Scientist: How does an antibody grip a site where oily side chains sit beside charged arginines and polar loops? Our target is a peptidase family U32 C-terminal domain-containing protein from Bacillales, and our binder is an Fv, numbered sequentially along each chain.

The target sequence is: MFGIHGKKTTFDFAGLVLHYDEKKQIVTLQQRNFFKQGDEVEFFGPEIENFTCKIETIWDEKGNELDAARHPLQIVKFKLDQKVYPSNMMRKGK

The starting Fv is: VH: EVQLVESGGGLIQPGGSLRLSCAASGFTISKDDMSWVRQAPGKGLEWVSVIITEWYPKYADSVKGRFTISRDNSKNTLYLQMNSLRAEDTAVYYCARLDTEARYYWGQGTLVTVSS VL: DIQMTQSPSSVSASVGDRVTITCRASQGIYDYLAWYQQKPGKAPKLLIYAASSLQSGVPSRFSGSGSGTDFTLTISSLQPEDFATYYCQQFQNTVRMTFGPGTKVDIK

Computed backbone of the complex, before any changes:
């Protein structure tokens, strides 16, 4: 799958889903590349259809707000309206 | 404590196939990124493949379509299936682990020689 | 793809010298960079991860600095066991490990 519109695009693998809290609609994600508030991203992987969304507020594990996920393998959380599962993945267009 | 032991290297003719294994101990292979990196004699390090989840393997362009990375979580073992081998695939093949703290661990390597 | 370059390609140095090796990425990689030491016939050994964090068991004479595109490995006082080839490696897109071409540190 090459992403949007079937044209070949380059993507950065940006996150690995660790957990999704259905009640709060909060994903817990291990960062795999830099991303920031406002970025458009695509979730993909087993048991979901690919979907895109815009990153809103990002928090670290301690609940501090982050403007960006900057550190390799940092664990972050953000609101996500669609359900995802552990081992689903997030990517970002270049 | 963390150990990665590669095996399955050897001499093979061009066009042949070979499967490399990387036995892991001291960690659970399914939880970390696992990669293959090779080094041709006298040359630098070249990334070959990574498996992040069973649904997200990736390959260098030079091996895409010929090599397949996989792991058997019950045996805690990483594999590289190499088909249609060419002389330029001759190298020491290392398996590498990226842990959750962004540190890479390496095995000792196994030599693959592709020669007539 | 992200390209990595290293400078110098080789350096001749004496025991006790300060050695500086630089690594440049073709685009910003933040702190997603590792440094390795490799001796002939051996696997690469991790020295520095996350650009500046010293790996356990690595002597404190090794240090890493930089972020973005320009990174430096420094050996503050070269020892006989430090004659080796040094590689930088990016992992910003954790899918691909891209290595610099290496810097050989030889005895003068």
């Amino acid at each position: 799958m090459f992403g949007i519109h079937g044209k070949k695009t380059t993507f950065d693998f940006a996150g690995l889903v660790l957990h999704y809290d259905e009640k709060k609609q909060i994903v817990t994600l291990q960062q795999r590349n830099f991303f920031k508030q406002g970025d458009e991203v695509e979730f993909f992987g087993p048991e979901i259809e690919n979907f895109t969304c815009k990153i809103e507020t990002i928090w670290d594990e301690k609940g501090n707000e982050l403007d960006a996920a900057r550190h390799p393998l940092q664990i972050v959380k953000f609101k996500l309206d669609q359900k995802v599962y552990p081992s689903n993945m997030m990517r970002k267009g270049k | 404590e963390v150990q990665l032991v590669e095996s399955g290297g050897g001499l093979i003719q061009p066009g042949g196939s070979l499967r490399l294994s990387c036995a892991a101990s001291g960690f659970t292979i399914s939880k970390d990124d696992m990669s293959w990196v090779r080094q041709a004699p006298g040359k630098g390090l070249e990334w070959v493949s990574v498996i992040i989840t069973e649904w997200y393997p990736k390959y260098a362009d030079s091996v895409k379509g010929r090599f397949t990375i996989s792991r058997d979580n019950s045996k805690n073992t990483l594999y590289l299936q190499m088909n249609s081998l060419r002389a330029e695939d001759t190298a020491v093949y290392y398996c590498a682990r990226l842990d959750t703290e962004a540190r890479y661990y390496w095995g000792q390597g196994t030599l693959v020689t592709v020669s007539s | 793809d992200i390209q990595m370059t290293q400078s110098p390609s080789s350096v001749s140095a004496s025991v006790g010298d300060r050695v500086t090796i630089t690594c440049r990425a073709s685009q910003g990689i933040y702190d997603y960079l590792a440094w390795y030491q490799q001796k002939p016939g051996k696997a690469p050994k991790l020295l520095i991860y996350a650009a500046s964090s010293l790996q356990s068991g690595v002597p404190s004479r090794f240090s890493g600095s930089g972020s973005g595109t320009d990174f430096t490995l420094t050996i503050s006082s070269l020892q006989p066991e430090d004659f080796a080839t040094y590689y930088c490696q990016q992992f910003q897109n954790t899918v691909r490990m891209t290595f610099g071409p290496g810097t050989k540190v030889d005895i003068k």

Colleague: It must cover the nonpolar surface while giving buried polar groups partners. All structures and binding changes here are computed, not measured. Each mutant is built on, and compared with, the best design so far, called the reference.

Scientist: What happens with VH p.Thr53Gln and VL p.Tyr30Leu?

Colleague: The ranking hardly moves, so the reference stays. VH Gln53 rests against target Leu16 and Met89 and hydrogen-bonds to Ser87, all of which threonine only grazes. VL Leu30 trades target Phe34 for Arg70. Gains and losses may cancel.

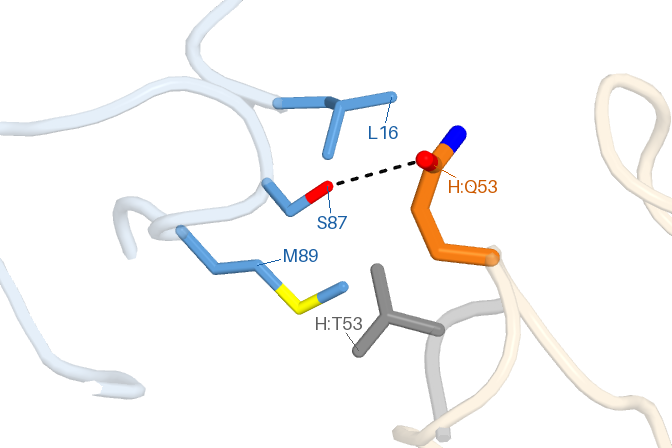
VH p.Thr53Gln, old side chain gray and new orange, with target Leu16, Ser87 and Met89 in blue. These views use one predicted model apiece and draw its polar contacts as dashes; the discussion ignores those that don't recur across predictions.

Scientist: And VH p.Ile52Gly and p.Thr100Ser with VL p.Tyr32Asn?

Colleague: Predicted affinity decreases sharply. In the reference, VH Ile52 covers target Phe13, VH Thr100 brushes target Leu73, and VL Tyr32 lies along target Arg70, His71 and Pro72. Lost packing could matter, but the mutant has no reliable pose to check.

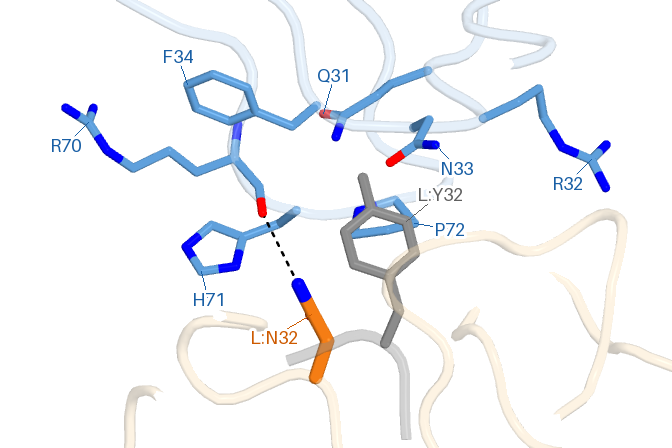
VL p.Tyr32Asn with target Arg70, His71 and Pro72.

Scientist: What about VL p.Phe91Tyr and p.Thr94Trp?

Colleague: That mutant ranks far lower and cannot be placed confidently. VL Phe91 originally meets target Pro72, while VL Thr94 skims target Arg32. The added hydroxyl or bulky indole might crowd this part of CDR-L3.

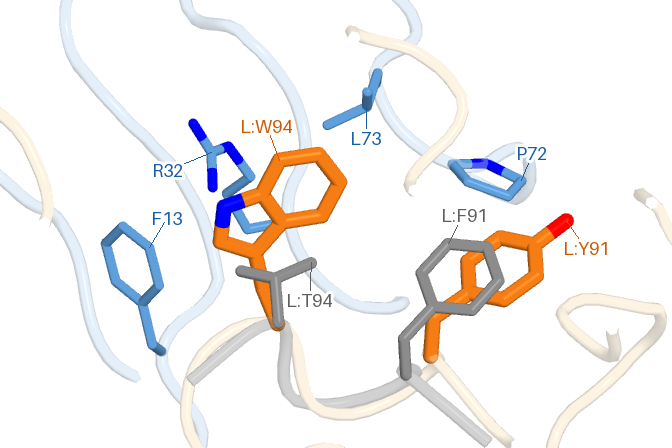
VL p.Thr94Trp and p.Phe91Tyr with target Phe13, Arg32, Pro72 and Leu73.

Scientist: Suppose VH p.Glu101Phe accompanies VL p.Thr94Tyr?

Colleague: The modelled interaction gets much weaker. The original residues only brush target Leu73 and Arg32, respectively. Rigid rings may not fit there, though the new geometry is uncertain.

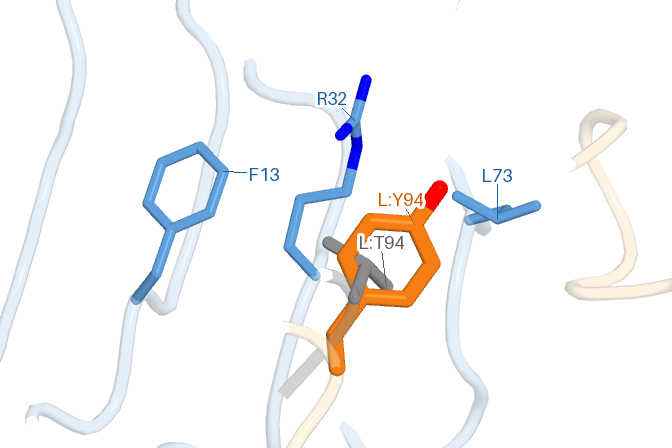
VL p.Thr94Tyr with target Phe13, Arg32 and Leu73.

Scientist: How about VH p.Ala102Ile with VL p.Tyr32Phe and p.Asn93Ala?

Colleague: It ranks far lower, without a dependable pose. The substitutions enlarge VH Ala102 against target Leu73, strip VL Tyr32 of its hydroxyl, and remove an amide near target Arg32 and Asn33. Their effects cannot be separated.

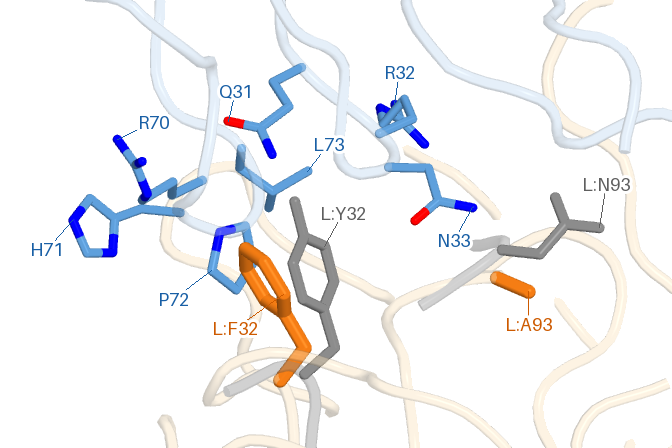
VL p.Tyr32Phe and p.Asn93Ala with target Arg32, Asn33, Arg70 and Pro72.

Scientist: What do VL p.Tyr32Asn and p.Thr94Met do together?

Colleague: Predicted affinity increases, making this the reference. VL Asn32 keeps contact with target Pro72 and replaces the ring's broader packing with a hydrogen bond to the Arg70 backbone. VL Met94 nestles against target Arg32, Pro72 and Leu73, and its backbone hydrogen-bonds to that of Arg32. Flexible methionine plausibly fills space threonine leaves empty, although either substitution could drive the gain.

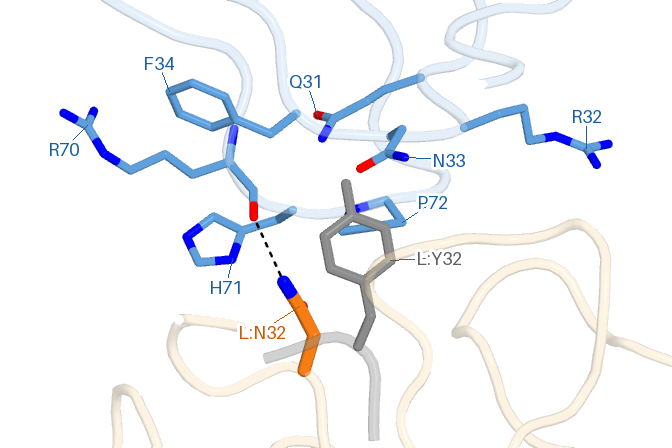
VL p.Tyr32Asn with target Arg70, His71 and Pro72.

Scientist: From there, VL p.Tyr30Ser, p.Asn32Asp and p.Met94Phe?

Colleague: The modelled interaction becomes far weaker, and the pose is unreliable. VL position 30 loses the ring covering target Phe34, position 32 gains a charge where it meets target backbone, and position 94 becomes rigid. Every mutant with a ring at VL 94 fares badly, suggesting poor fit, but each carries other substitutions.

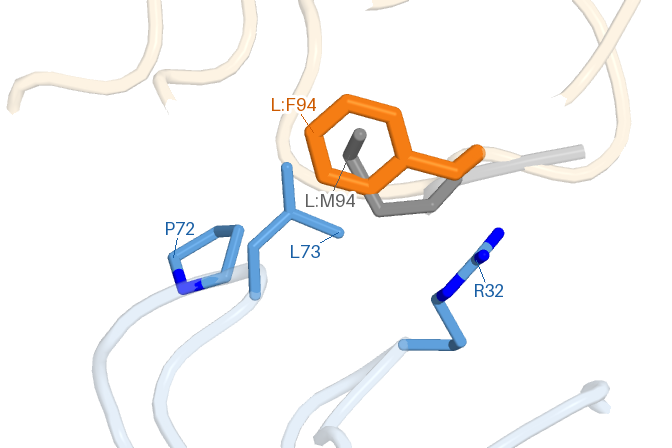
VL p.Met94Phe with target Arg32, Pro72 and Leu73.

Scientist: And VH p.Asp33Asn with VL p.Asn93Lys and p.Val95Ser?

Colleague: Predicted affinity drops steeply. Neutral asparagine cannot preserve the salt bridge from VH Asp33 to target Arg32, lysine brings positive charge near that arginine, and serine replaces a valine touching target Phe13. These are only possible causes, since no trustworthy pose emerges.

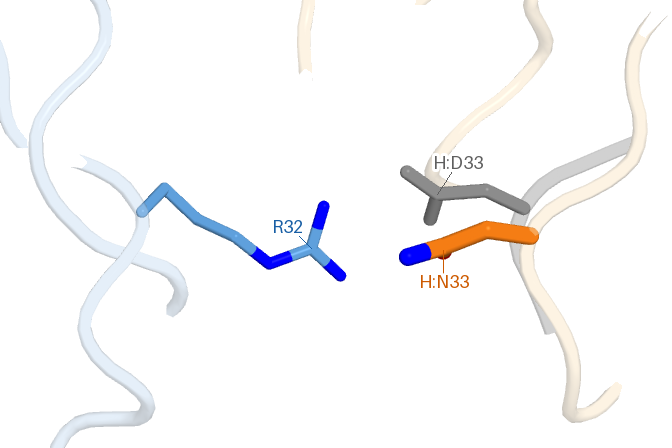
VH p.Asp33Asn with target Arg32.

Scientist: What follows from VH p.Ile52Val and p.Leu98Ser with VL p.Tyr30Met?

Colleague: A much lower rank. VH Val52 still meets target Phe13 and adds Leu16; VL Met30 keeps target Phe34 and adds Arg70. VH Ser98, however, loses leucine's hold on target Leu73, making that missing hydrophobic contact the likeliest cause.

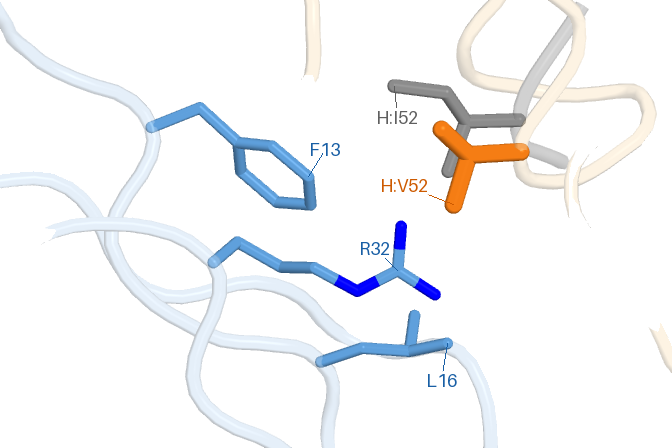
VH p.Ile52Val with target Phe13, Leu16 and Arg32.

Scientist: How do VH p.Glu54Asn, p.Pro57Thr and p.Thr100Ser fare?

Colleague: The modelled interaction gets much stronger, and all three enter the reference. Where glutamate has no stable contact, VH Asn54 sits against target Leu16 and Ser87 and hydrogen-bonds to the Ser87 backbone. VH position 57 stays off the target, and VH 100 still only grazes target Leu73. Elsewhere, target Arg32 gains packing from VH Asp33 and a hydrogen bond from VH Thr53, while VH Trp55 reaches target Met89. CDR-H2 may settle better as a whole.

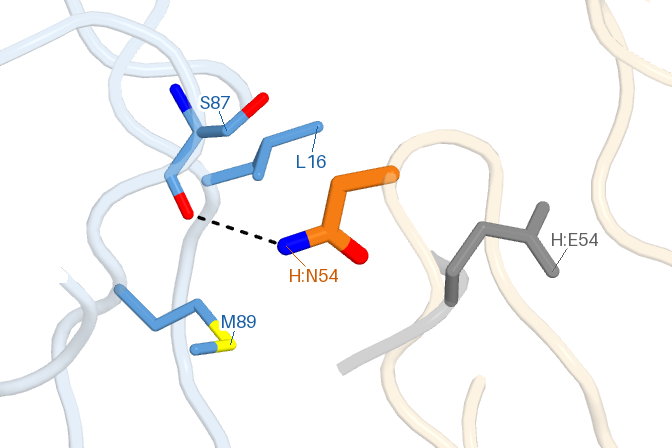
VH p.Glu54Asn with target Leu16, Ser87 and Met89.

Scientist: What about VH p.Asp32Asn and p.Trp55Gly with VL p.Phe91Leu?

Colleague: This mutant ranks higher and becomes the reference. Yet VH Gly55 gives up tryptophan's contacts with target Pro46 and Met89, VL Leu91 scarcely reaches target Pro72, and VH position 32 has no lasting contact either way. A new hydrogen bond between the backbones of VL Gln92 and target Phe34 may compensate, but the contacts explain this gain poorly.

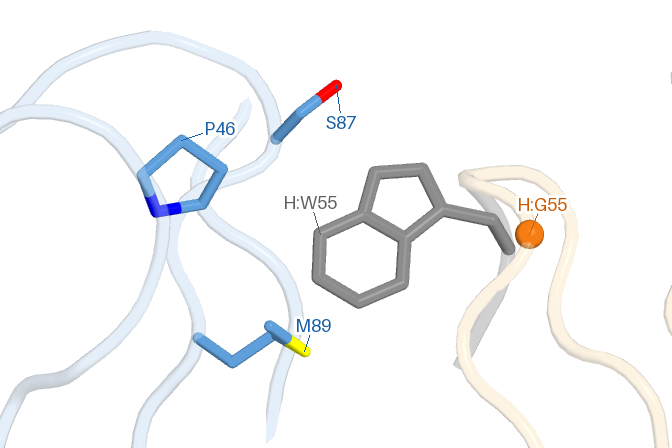
VH p.Trp55Gly with target Pro46, Ser87 and Met89.

Scientist: And VH p.Asn54Glu with VL p.Asn32Ser?

Colleague: Predicted affinity decreases. VH Glu54 still hydrogen-bonds to target Ser87, but no longer to its backbone, and VL Ser32 loses the bond to target Arg70's backbone. VH Tyr56 also leaves target Phe44, and VL Val95 leaves target Arg32. The amides seem better matched to these backbone sites.

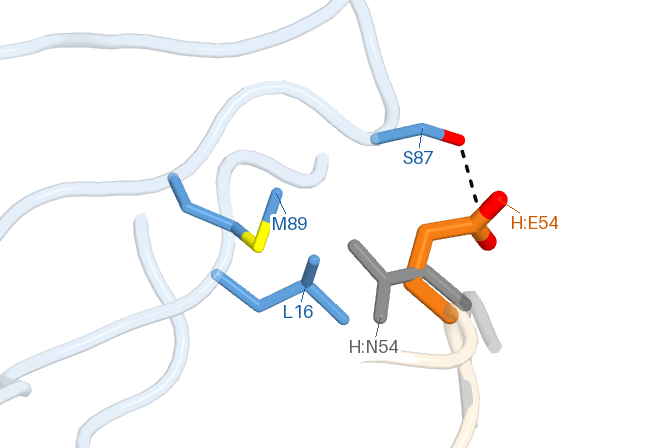
VH p.Asn54Glu with target Leu16, Ser87 and Met89.

Scientist: What if VH p.Asn54Asp comes with VL p.Tyr30Phe?

Colleague: The modelled interaction gets weaker. VL Phe30 retains tyrosine's contacts with target Phe34 and Arg70. VH Asp54 keeps its packing but loses the bond to target Ser87's backbone, perhaps because a carboxylate, unlike an amide, cannot donate a hydrogen bond.

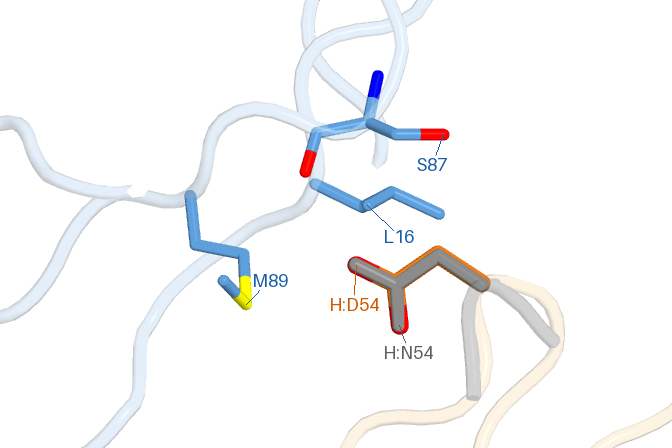
VH p.Asn54Asp with target Leu16, Ser87 and Met89.

Scientist: How does VH p.Tyr56Lys with VL p.Asn32Met compare?

Colleague: It ranks far lower. VH Tyr56 spans target Phe13, Phe44 and Met89, whereas lysine reaches only Met89. VL Met32 touches target Arg70 and Pro72 without the backbone bond. The bond from VL Gln92 to target Phe34 also disappears, so both aromatic packing and polar pairing probably suffer.

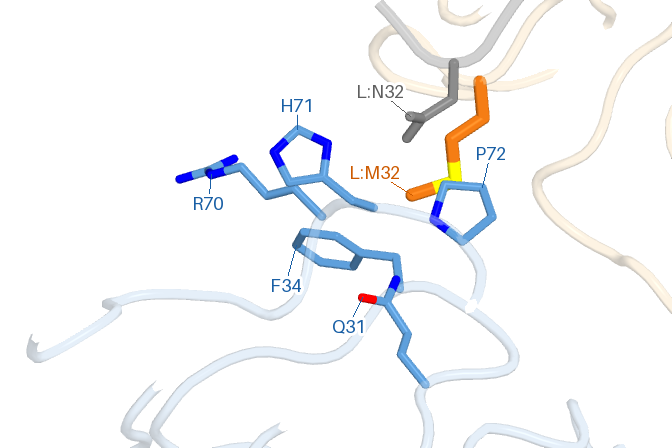
VL p.Asn32Met with target Arg70, His71 and Pro72.

Scientist: And VH p.Tyr56Gly and p.Ala102Val with VL p.Val95Ile?

Colleague: Predicted affinity decreases greatly. VH Gly56 abandons the hydrophobic patch, while VH Val102 keeps alanine's contacts with target Pro72 and Leu73. VL Ile95 retains target Phe13 but loses Arg32, and VL Gln92 parts from target Phe34. Removing VH Tyr56 is common to this mutant and the previous one, which suggests that its ring matters.

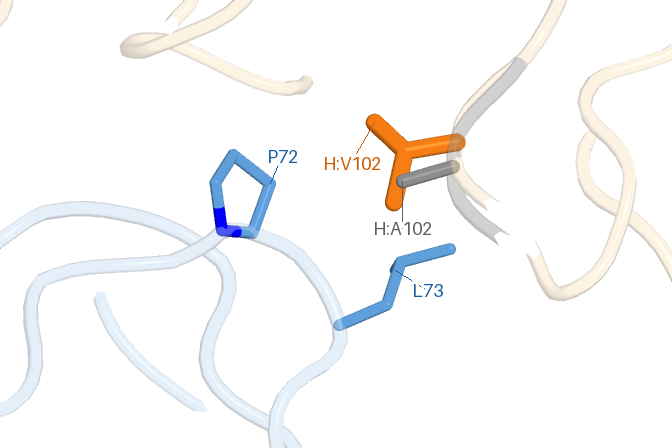
VH p.Ala102Val with target Pro72 and Leu73.

Scientist: What comes of VH p.Asp99Phe with VL p.Asn93Asp?

Colleague: It ranks lower. Either residue at VH 99 merely brushes target Leu73. VL Asp93 still touches target Asn33 but sits near target Asp12, where like charges may repel. VL Asp1 gains a salt bridge to target Lys94, yet the VL Gln92 backbone bond goes, as does packing of VH Asp33 and Ala102 against target Arg32 and Leu73, respectively.

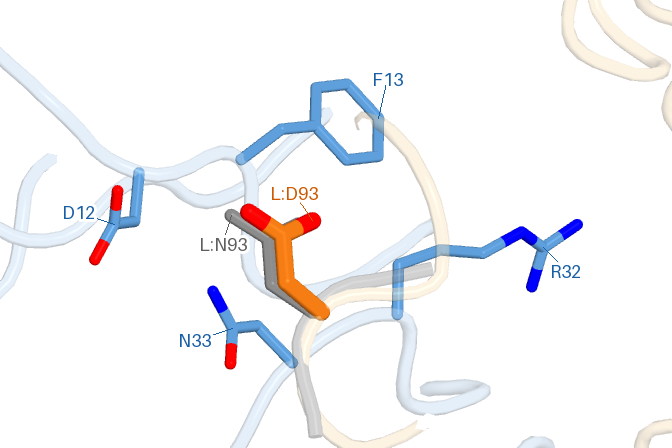
VL p.Asn93Asp with target Asp12, Phe13, Arg32 and Asn33.

Scientist: Which design leads overall?

Colleague: The one carrying VH p.Asp32Asn, p.Glu54Asn, p.Trp55Gly, p.Pro57Thr and p.Thr100Ser, with VL p.Tyr32Asn, p.Phe91Leu and p.Thr94Met. It ranks far above the start, with a confidently predicted interface.

Its sequence is: VH: EVQLVESGGGLIQPGGSLRLSCAASGFTISKNDMSWVRQAPGKGLEWVSVIITNGYTKYADSVKGRFTISRDNSKNTLYLQMNSLRAEDTAVYYCARLDSEARYYWGQGTLVTVSS VL: DIQMTQSPSSVSASVGDRVTITCRASQGIYDNLAWYQQKPGKAPKLLIYAASSLQSGVPSRFSGSGSGTDFTLTISSLQPEDFATYYCQQLQNMVRMTFGPGTKVDIK

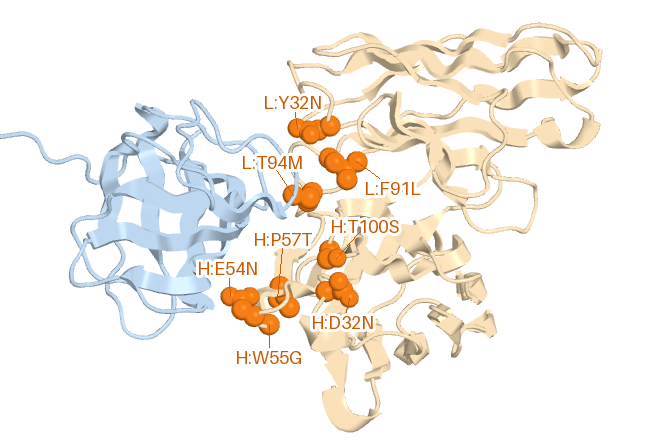
The final complex, target pale blue and binder pale orange, with substituted side chains as orange spheres.

Scientist: So what does this target want from a binder?

Colleague: The predictions favor nonpolar cover combined with hydrogen bonds to its backbone, though grouped substitutions leave individual preferences inferred. For cover, they favor an aromatic ring at VH 56 over target Phe13, Phe44 and Met89, leucine at VH 98 against target Leu73, and flexible methionine at VL 94 beside target Arg32, Pro72 and Leu73. For polar pairing, they favor asparagines at VH 54 and VL 32 for the target's Ser87 and Arg70 backbones, aspartate at VH 33 for target Arg32, and VL Gln92's backbone paired with target Phe34's. They argue against rings at VL 94, acids at VH 54 or VL 93, and stripping hydrophobic bulk from VH 52, 56 or 98.